# Fitting a minibinder to a DUF4911 domain

The surface in question is a mostly helical patch on a DUF4911 domain-containing protein from Desulfovibrionaceae, where greasy side chains lie among acidic ones. Its prospective partner is a 66-residue minibinder. Every structure and binding effect here comes from computation, not measurement.

Target: MARKRRPRPCPPPPAQSGRTYVQIKPSDIAMFRFLLEAEDNLALFTIADRFRGVLLLRYSPHQEREFREFMAGLGKEMDIVFLPDPAVSA

Starting binder: MKRRKIKRIRRRFKRYAKKYDNSKEFRKFAKRFLKIVSKIFPDDDDDAIERLLKTIRNFLKQFDIQ

Structure prediction before any mutation:
Amino acid sequence: MARKRRPRPCPPPPAQSGRTYVQIKPSDIAMFRFLLEAEDNLALFTIADRFRGVLLLRYSPHQEREFREFMAGLGKEMDIVFLPDPAVSA
Amino acid sequence: MKRRKIKRIRRRFKRYAKKYDNSKEFRKFAKRFLKIVSKIFPDDDDDAIERLLKTIRNFLKQFDIQ
């Protein structure tokens, strides 16, 4: 089997994105997404566990302050639990 | 929070309200959103905040009249 010119695996993402897991009430997910989307690319929103309301948020390191301010302001109005970074090797 | 963000939030709320017009979930969302907006933006942007609050309140009025 001849090896073809293959590029290396996809390059890593740009400079390490900020990421955090949060748990909120599942009924608050729509509110969270709506408010986050209104912030114009402040963070990427991924549902990690819809049943428990666990979300993965990824943000640019350059926007960490804005992201933290957004989370702090919203945390006063809904229960947001910041989860430990699951830097867990299986 | 800047006046631009408040106007963006108001615009997105109007779009969501059109999309989920008769959803019970969105009605609960809008009630909660009204409360949150009132507390997150308490200060200098009274005009923009008042317009946002009025928009949400008018949307809820349509549901509650039912």
């Amino acid at each position: 089997m001849a090896r073809k010119r293959r590029p290396r695996p996809c390059p890593p993402p740009p400079a390490q994105s900020g990421r955090t897991y949060v748990q909120i009430k599942p009924s608050d997910i729509a509110m969270f997404r709506f408010l986050l989307e209104a912030e114009d690319n402040l963070a990427l929103f991924t549902i990690a566990d819809r049943f428990r309301g666990v979300l993965l948020l990824r943000y640019s390191p350059h926007q960490e302050r804005e992201f933290r301010e957004f989370m702090a302001g919203l945390g006063k109005e809904m229960d947001i639990v910041f989860l430990p970074d699951p830097a867990v090797s299986a | 929070m800047k006046r631009r963000k408040i106007k963006r939030i108001r615009r997105r709320f109007k779009r969501y309200a059109k999309k989920y017009d008769n959803s019970k979930e969105f009605r609960k969302f809008a009630k909660r959103f009204l409360k949150i907006v009132s507390k997150i933006f308490p200060d200098d942007d009274d005009d923009a905040i008042e317009r946002l609050l009025k928009t949400i309140r008018n949307f809820l009025k349509q549901f509650d009249i039912q």

A script picks the substitutions, and each variant is built on and compared with the best design so far, the incumbent. The first incumbent is the starting binder, which has no reliable predicted pose on the target.

## 1. R32L

Should R32L be a priority when choosing binders to make? Arg32, in the binder's second helix, has no contacts we can trust yet. No: predicted binding falls. The leucine variant also lacks a dependable pose, though giving up a positive charge may be unhelpful against an acidic patch.

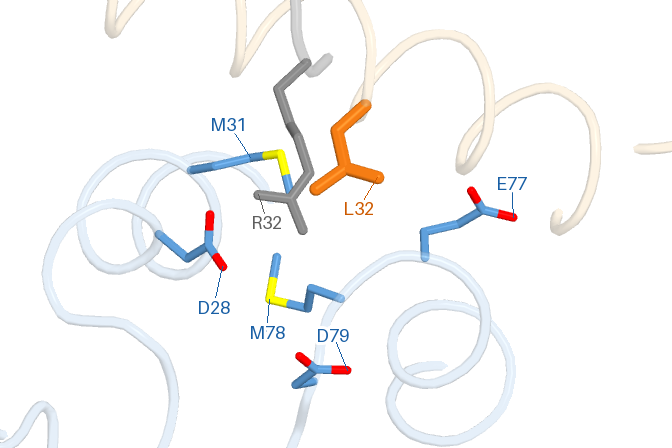
R32L near target Asp28, Met31 and Glu77, with the old side chain gray, the new one orange and target residues blue. These views use one predicted model apiece and draw its polar contacts as dashes; some don't hold up in repeat predictions, and the text doesn't count them.

## 2. R8A+I36E+I40T

Does R8A+I36E+I40T compromise binding? It replaces an arginine in the first helix and two isoleucines in the second, none with known contacts. Yes, modelled binding suffers. The pose remains uncertain, and no single substitution can be blamed.

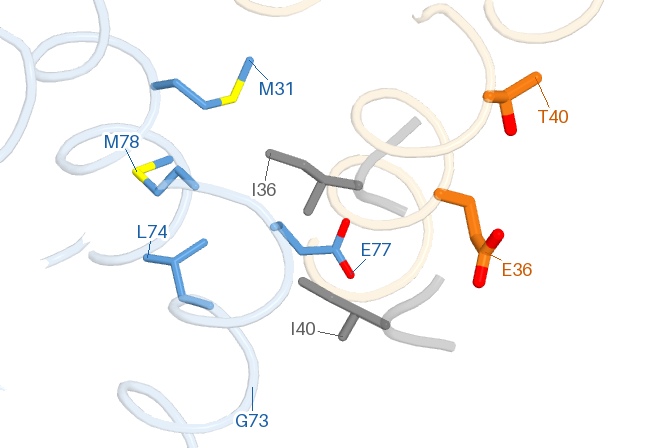
I36E and I40T near target Met31, Leu74 and Glu77.

## 3. Y16F

What is the net effect of Y16F, which removes a hydroxyl from the first helix? Tyr16 has no established partner. Essentially none is predicted. With placement still unresolved, the starting binder stays.

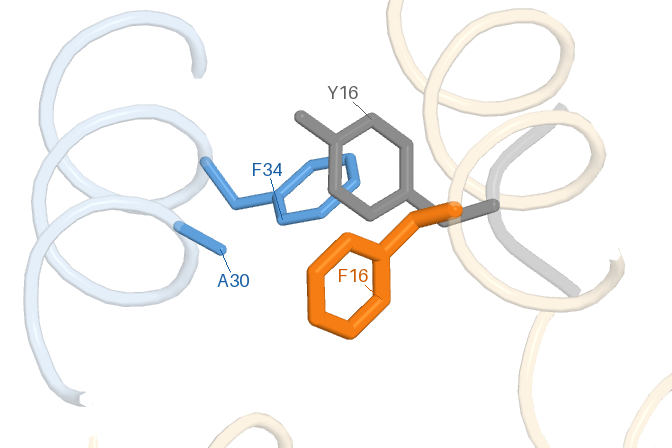
Y16F near target Ala30 and Phe34, with the old binder laid onto the new pose.

## 4. R12M

Does R12M improve or worsen binding? Arg12, also in the first helix, has no defined contacts. It improves predicted binding, and this variant becomes the incumbent. A credible pose emerges, with Met12 against the target's Phe34, Glu37 and Ala38. A slim, unbranched chain may fit there more easily than arginine's broad tip.

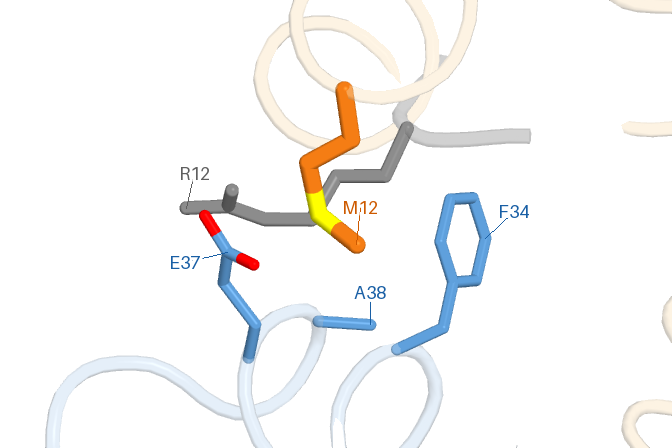
R12M beside target Phe34, Glu37 and Ala38.

## 5. F33L

Is F33L likely to reinforce the interaction? Phe33, in the second helix, rests on the target's Met31, Phe34 and Leu35. Yes, the predicted gain is large, and Leu33 is carried forward.

The leucine touches only Met31 and Phe34, but the interface shifts around it. Binder Lys5 reaches target Glu39, Ile9 meets Phe34, and Arg32 hydrogen-bonds to the backbone of Glu77. Meanwhile, binder Phe13 leaves Phe34, and Ile40 leaves target Phe70 and Gly73. The smaller side chain probably lets the helices settle into a better position.

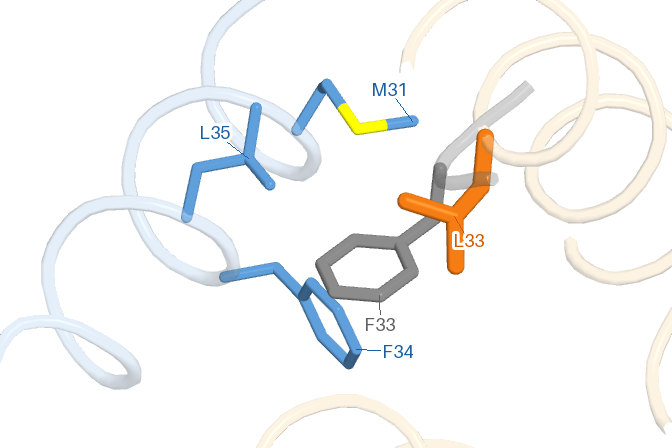
F33L beside target Met31, Phe34 and Leu35.

## 6. K5V+D46S

What does K5V+D46S do to affinity? Lys5, in the first helix, forms a salt bridge with target Glu39, while loop residue Asp46 makes no lasting contact. Predicted affinity rises, and both substitutions are kept.

Val5 nestles against target Ala38 and Glu39, and Ser46 stays off the interface. The Glu39 salt bridge goes, as does one between binder Lys39 and target Glu77. Compact nonpolar packing may outweigh exposed charge pairs, but valine's contribution cannot be separated from serine's.

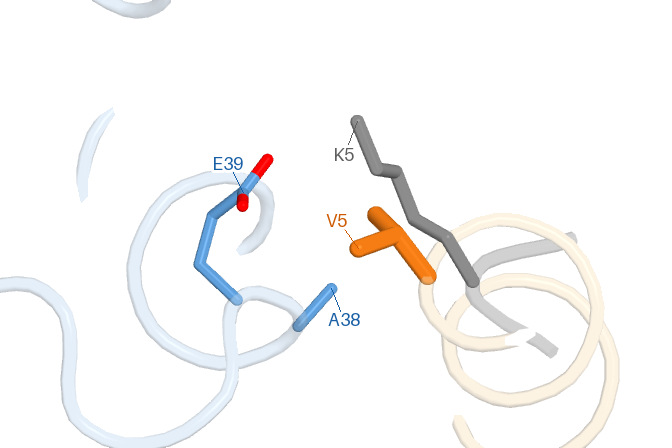
K5V beside target Ala38 and Glu39.

## 7. I9Q

Does I9Q deserve priority? Ile9, in the first helix, lies against target Phe34 and Ala38. No, binding is expected to fall. Glutamine reaches the same two residues, but its polar amide is probably a poor match for a ring and a methyl group, which offer it no hydrogen bonds.

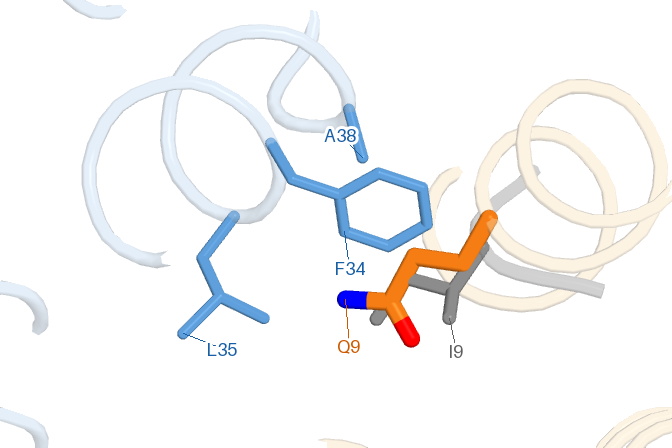
I9Q beside target Phe34, Leu35 and Ala38.

## 8. I9Q+K18R+L60I

Is binding compromised by I9Q+K18R+L60I? Of these, only Ile9 consistently touches the target; Lys18 is in the first helix and Leu60 in the third. Yes, predicted binding drops sharply.

Gln9 again meets target Phe34 and Ala38, while Arg18 and Ile60 make no stable contact. The loss exceeds that of I9Q alone, suggesting an added cost from one or both companions that the contacts don't explain.

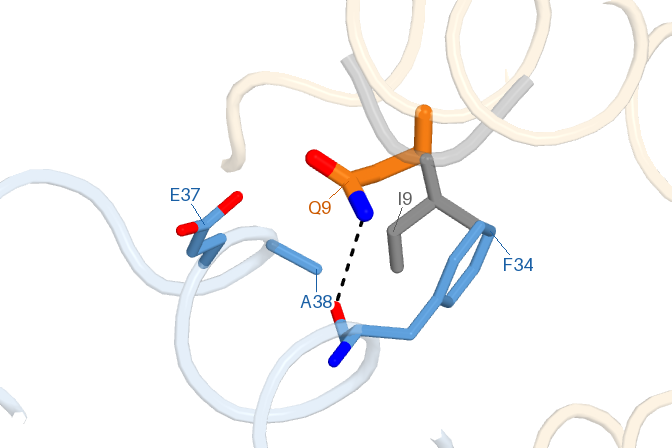
I9Q near target Phe34, Glu37 and Ala38, with the old binder laid onto the new pose.

## 9. M1Q+K35N+I49K

What is the net effect of M1Q+K35N+I49K? The old residues sit at the binder's N-terminus, in its second helix and in its third, and none holds on to the target. The prediction is a net gain, making this the incumbent.

Asn35 just grazes target Glu77, while Gln1 and Lys49 stay clear. Binder Lys39 regains its salt bridge with Glu77, which may help, though no one substitution can claim the credit.

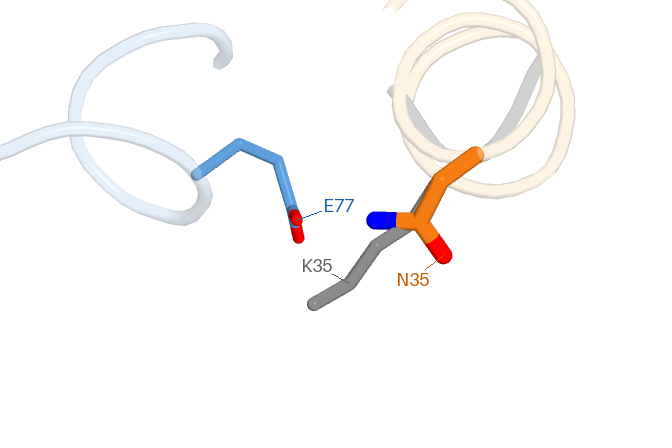
K35N beside target Glu77.

## 10. K39R

Is K39R better or worse for binding? Lys39, in the binder's second helix, leans on target Glu77 and pairs with its charge. Neither: it looks neutral in the model, so lysine stays. Arginine makes the same contacts, suggesting that either positive side chain serves.

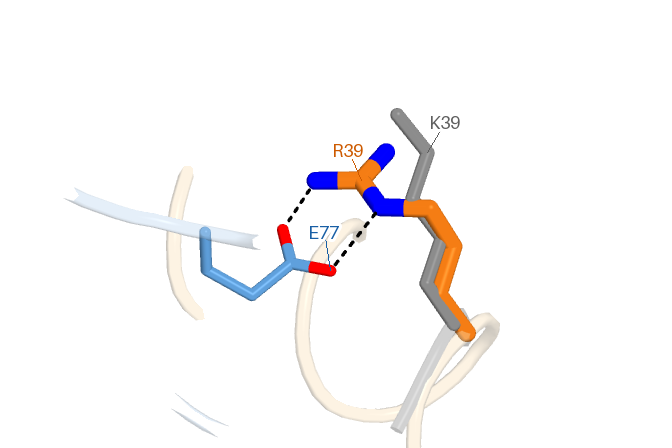
K39R beside target Glu77.

## 11. D21P

Is D21P likely to strengthen the interaction? Asp21 sits in the loop between the binder's first two helices, without a regular target partner. No, predicted binding is about the same, and the incumbent stands. Proline also stays off the target, and the loop apparently tolerates its rigidity.

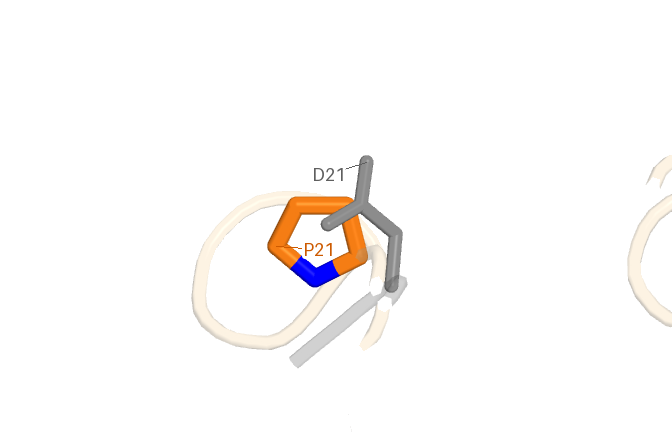
D21P, with no target residue close enough to draw.

## 12. F29R+I36L

How does F29R+I36L affect affinity? In the second helix, Phe29 covers target Ala30, Met31 and Phe34, while Ile36 touches Met31. Predicted affinity falls steeply. The binder no longer finds a reliable pose. Putting a charge on this greasy surface is a plausible cause, though I36L may contribute.

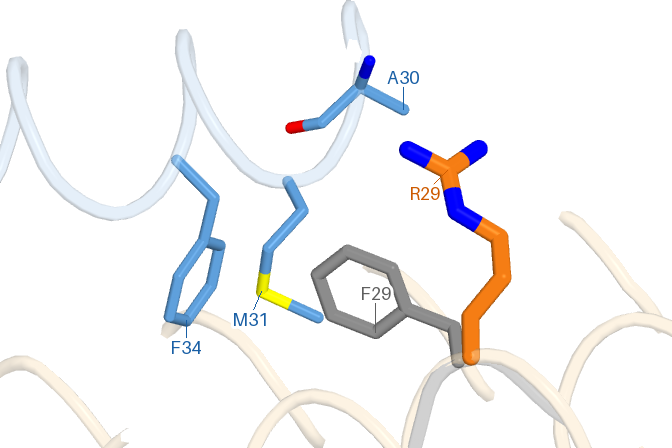
F29R near target Ala30, Met31 and Phe34, with the variant laid onto the earlier design's pose.

## 13. P42A

Should P42A move up the list of binders to make? Pro42 is a loop residue with no persistent target contact. There is no particular reason, since computed binding hardly changes, and proline stays. Alanine finds no partner either. Binder Arg32 loses its hydrogen bond to the target's Glu77 backbone, so that bond may be dispensable.

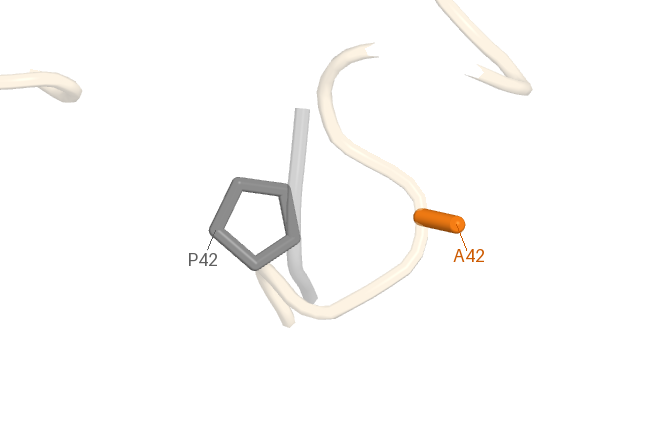
P42A, with the old binder laid onto the new pose and no target residue close enough to draw.

## 14. K28E

Does K28E harm binding? It reverses the charge of binder Lys28, a second-helix residue that doesn't engage the target. No, predicted binding is intact, though no better, so lysine remains. Glutamate also stays out of contact, which probably explains why the acidic target tolerates it.

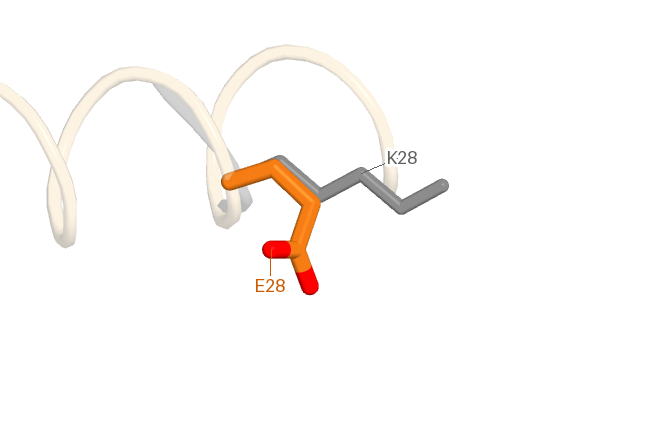
K28E, with no target residue close enough to draw.

## 15. F29M

What does F29M do to binding overall? It replaces the ring that spans target Ala30, Met31 and Phe34. The predicted net loss is large. Methionine reaches only Phe34. Being hydrophobic is apparently not enough here, and the ring's breadth and rigidity probably matter too.

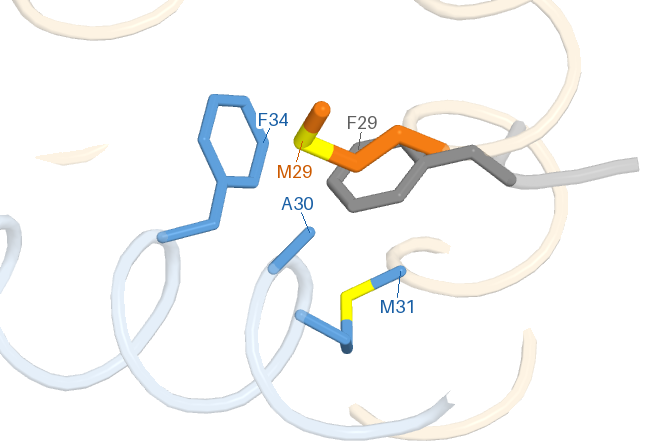
F29M beside target Ala30, Met31 and Phe34.

## 16. M12K

Does M12K help or hurt binding? Met12 lies across target Phe34, Glu37 and Ala38. Neither, by prediction, and methionine is retained. Lysine's carbon chain still meets Phe34 and Ala38, while its tip forms a salt bridge with Glu37. Positive charge is therefore tolerated, hinting that the earlier trouble with arginine was its shape.

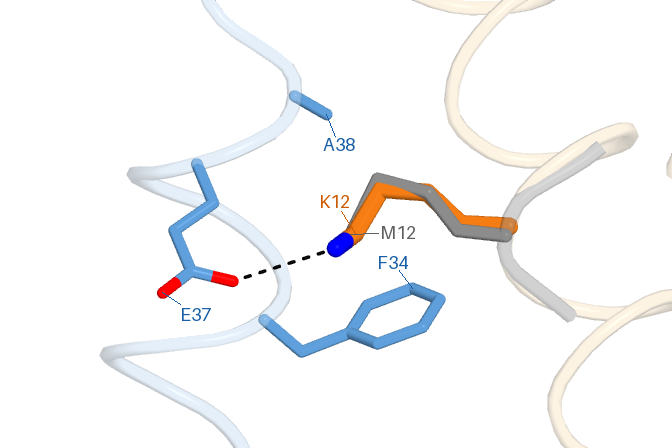
M12K beside target Phe34, Glu37 and Ala38.

## What this target wants

The best design is variant 9, which carries M1Q+K5V+R12M+F33L+K35N+D46S+I49K. Its predicted binding is far better than the starting binder's, and its modelled interface is confident.

Final binder: QKRRVIKRIRRMFKRYAKKYDNSKEFRKFAKRLLNIVSKIFPDDDSDAKERLLKTIRNFLKQFDIQ

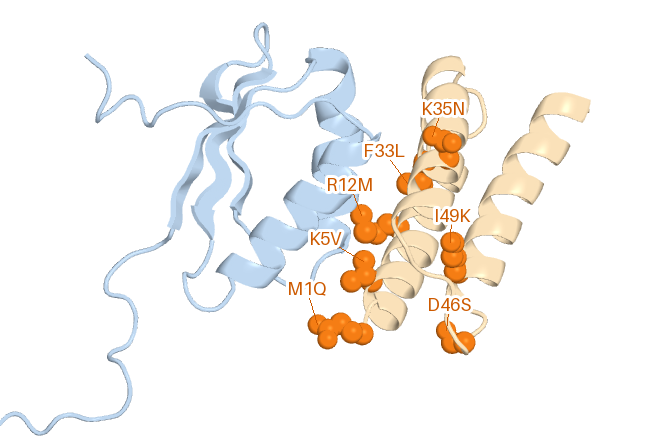
The final complex, with the target pale blue, the binder pale orange and side chains that differ from the start as orange spheres.

The predictions favor a nonpolar center built around the target's Met31 and Phe34. On the binder's second helix, that means a broad ring at 29 and leucine rather than phenylalanine at 33, with Ile36 also touching Met31. On the first helix, they favor hydrophobic Ile9 and an unbranched methionine or lysine at 12, both over target Phe34 and Ala38. Tyr16 also rests on Phe34, and Val5, never tested alone, covers target Ala38 and Glu39.

Positive side chains line the rim. Binder Arg8 hydrogen-bonds to the target's Ala38 backbone and touches Asp40, Arg32 pairs with target Asp28, and either lysine or arginine at 39 pairs with Glu77.

The predictions argue against polar glutamine at 9, arginine at 12, and above all giving up the ring at 29. Replacing Arg32 with leucine also looks unfavorable, although that was tried only before a pose emerged.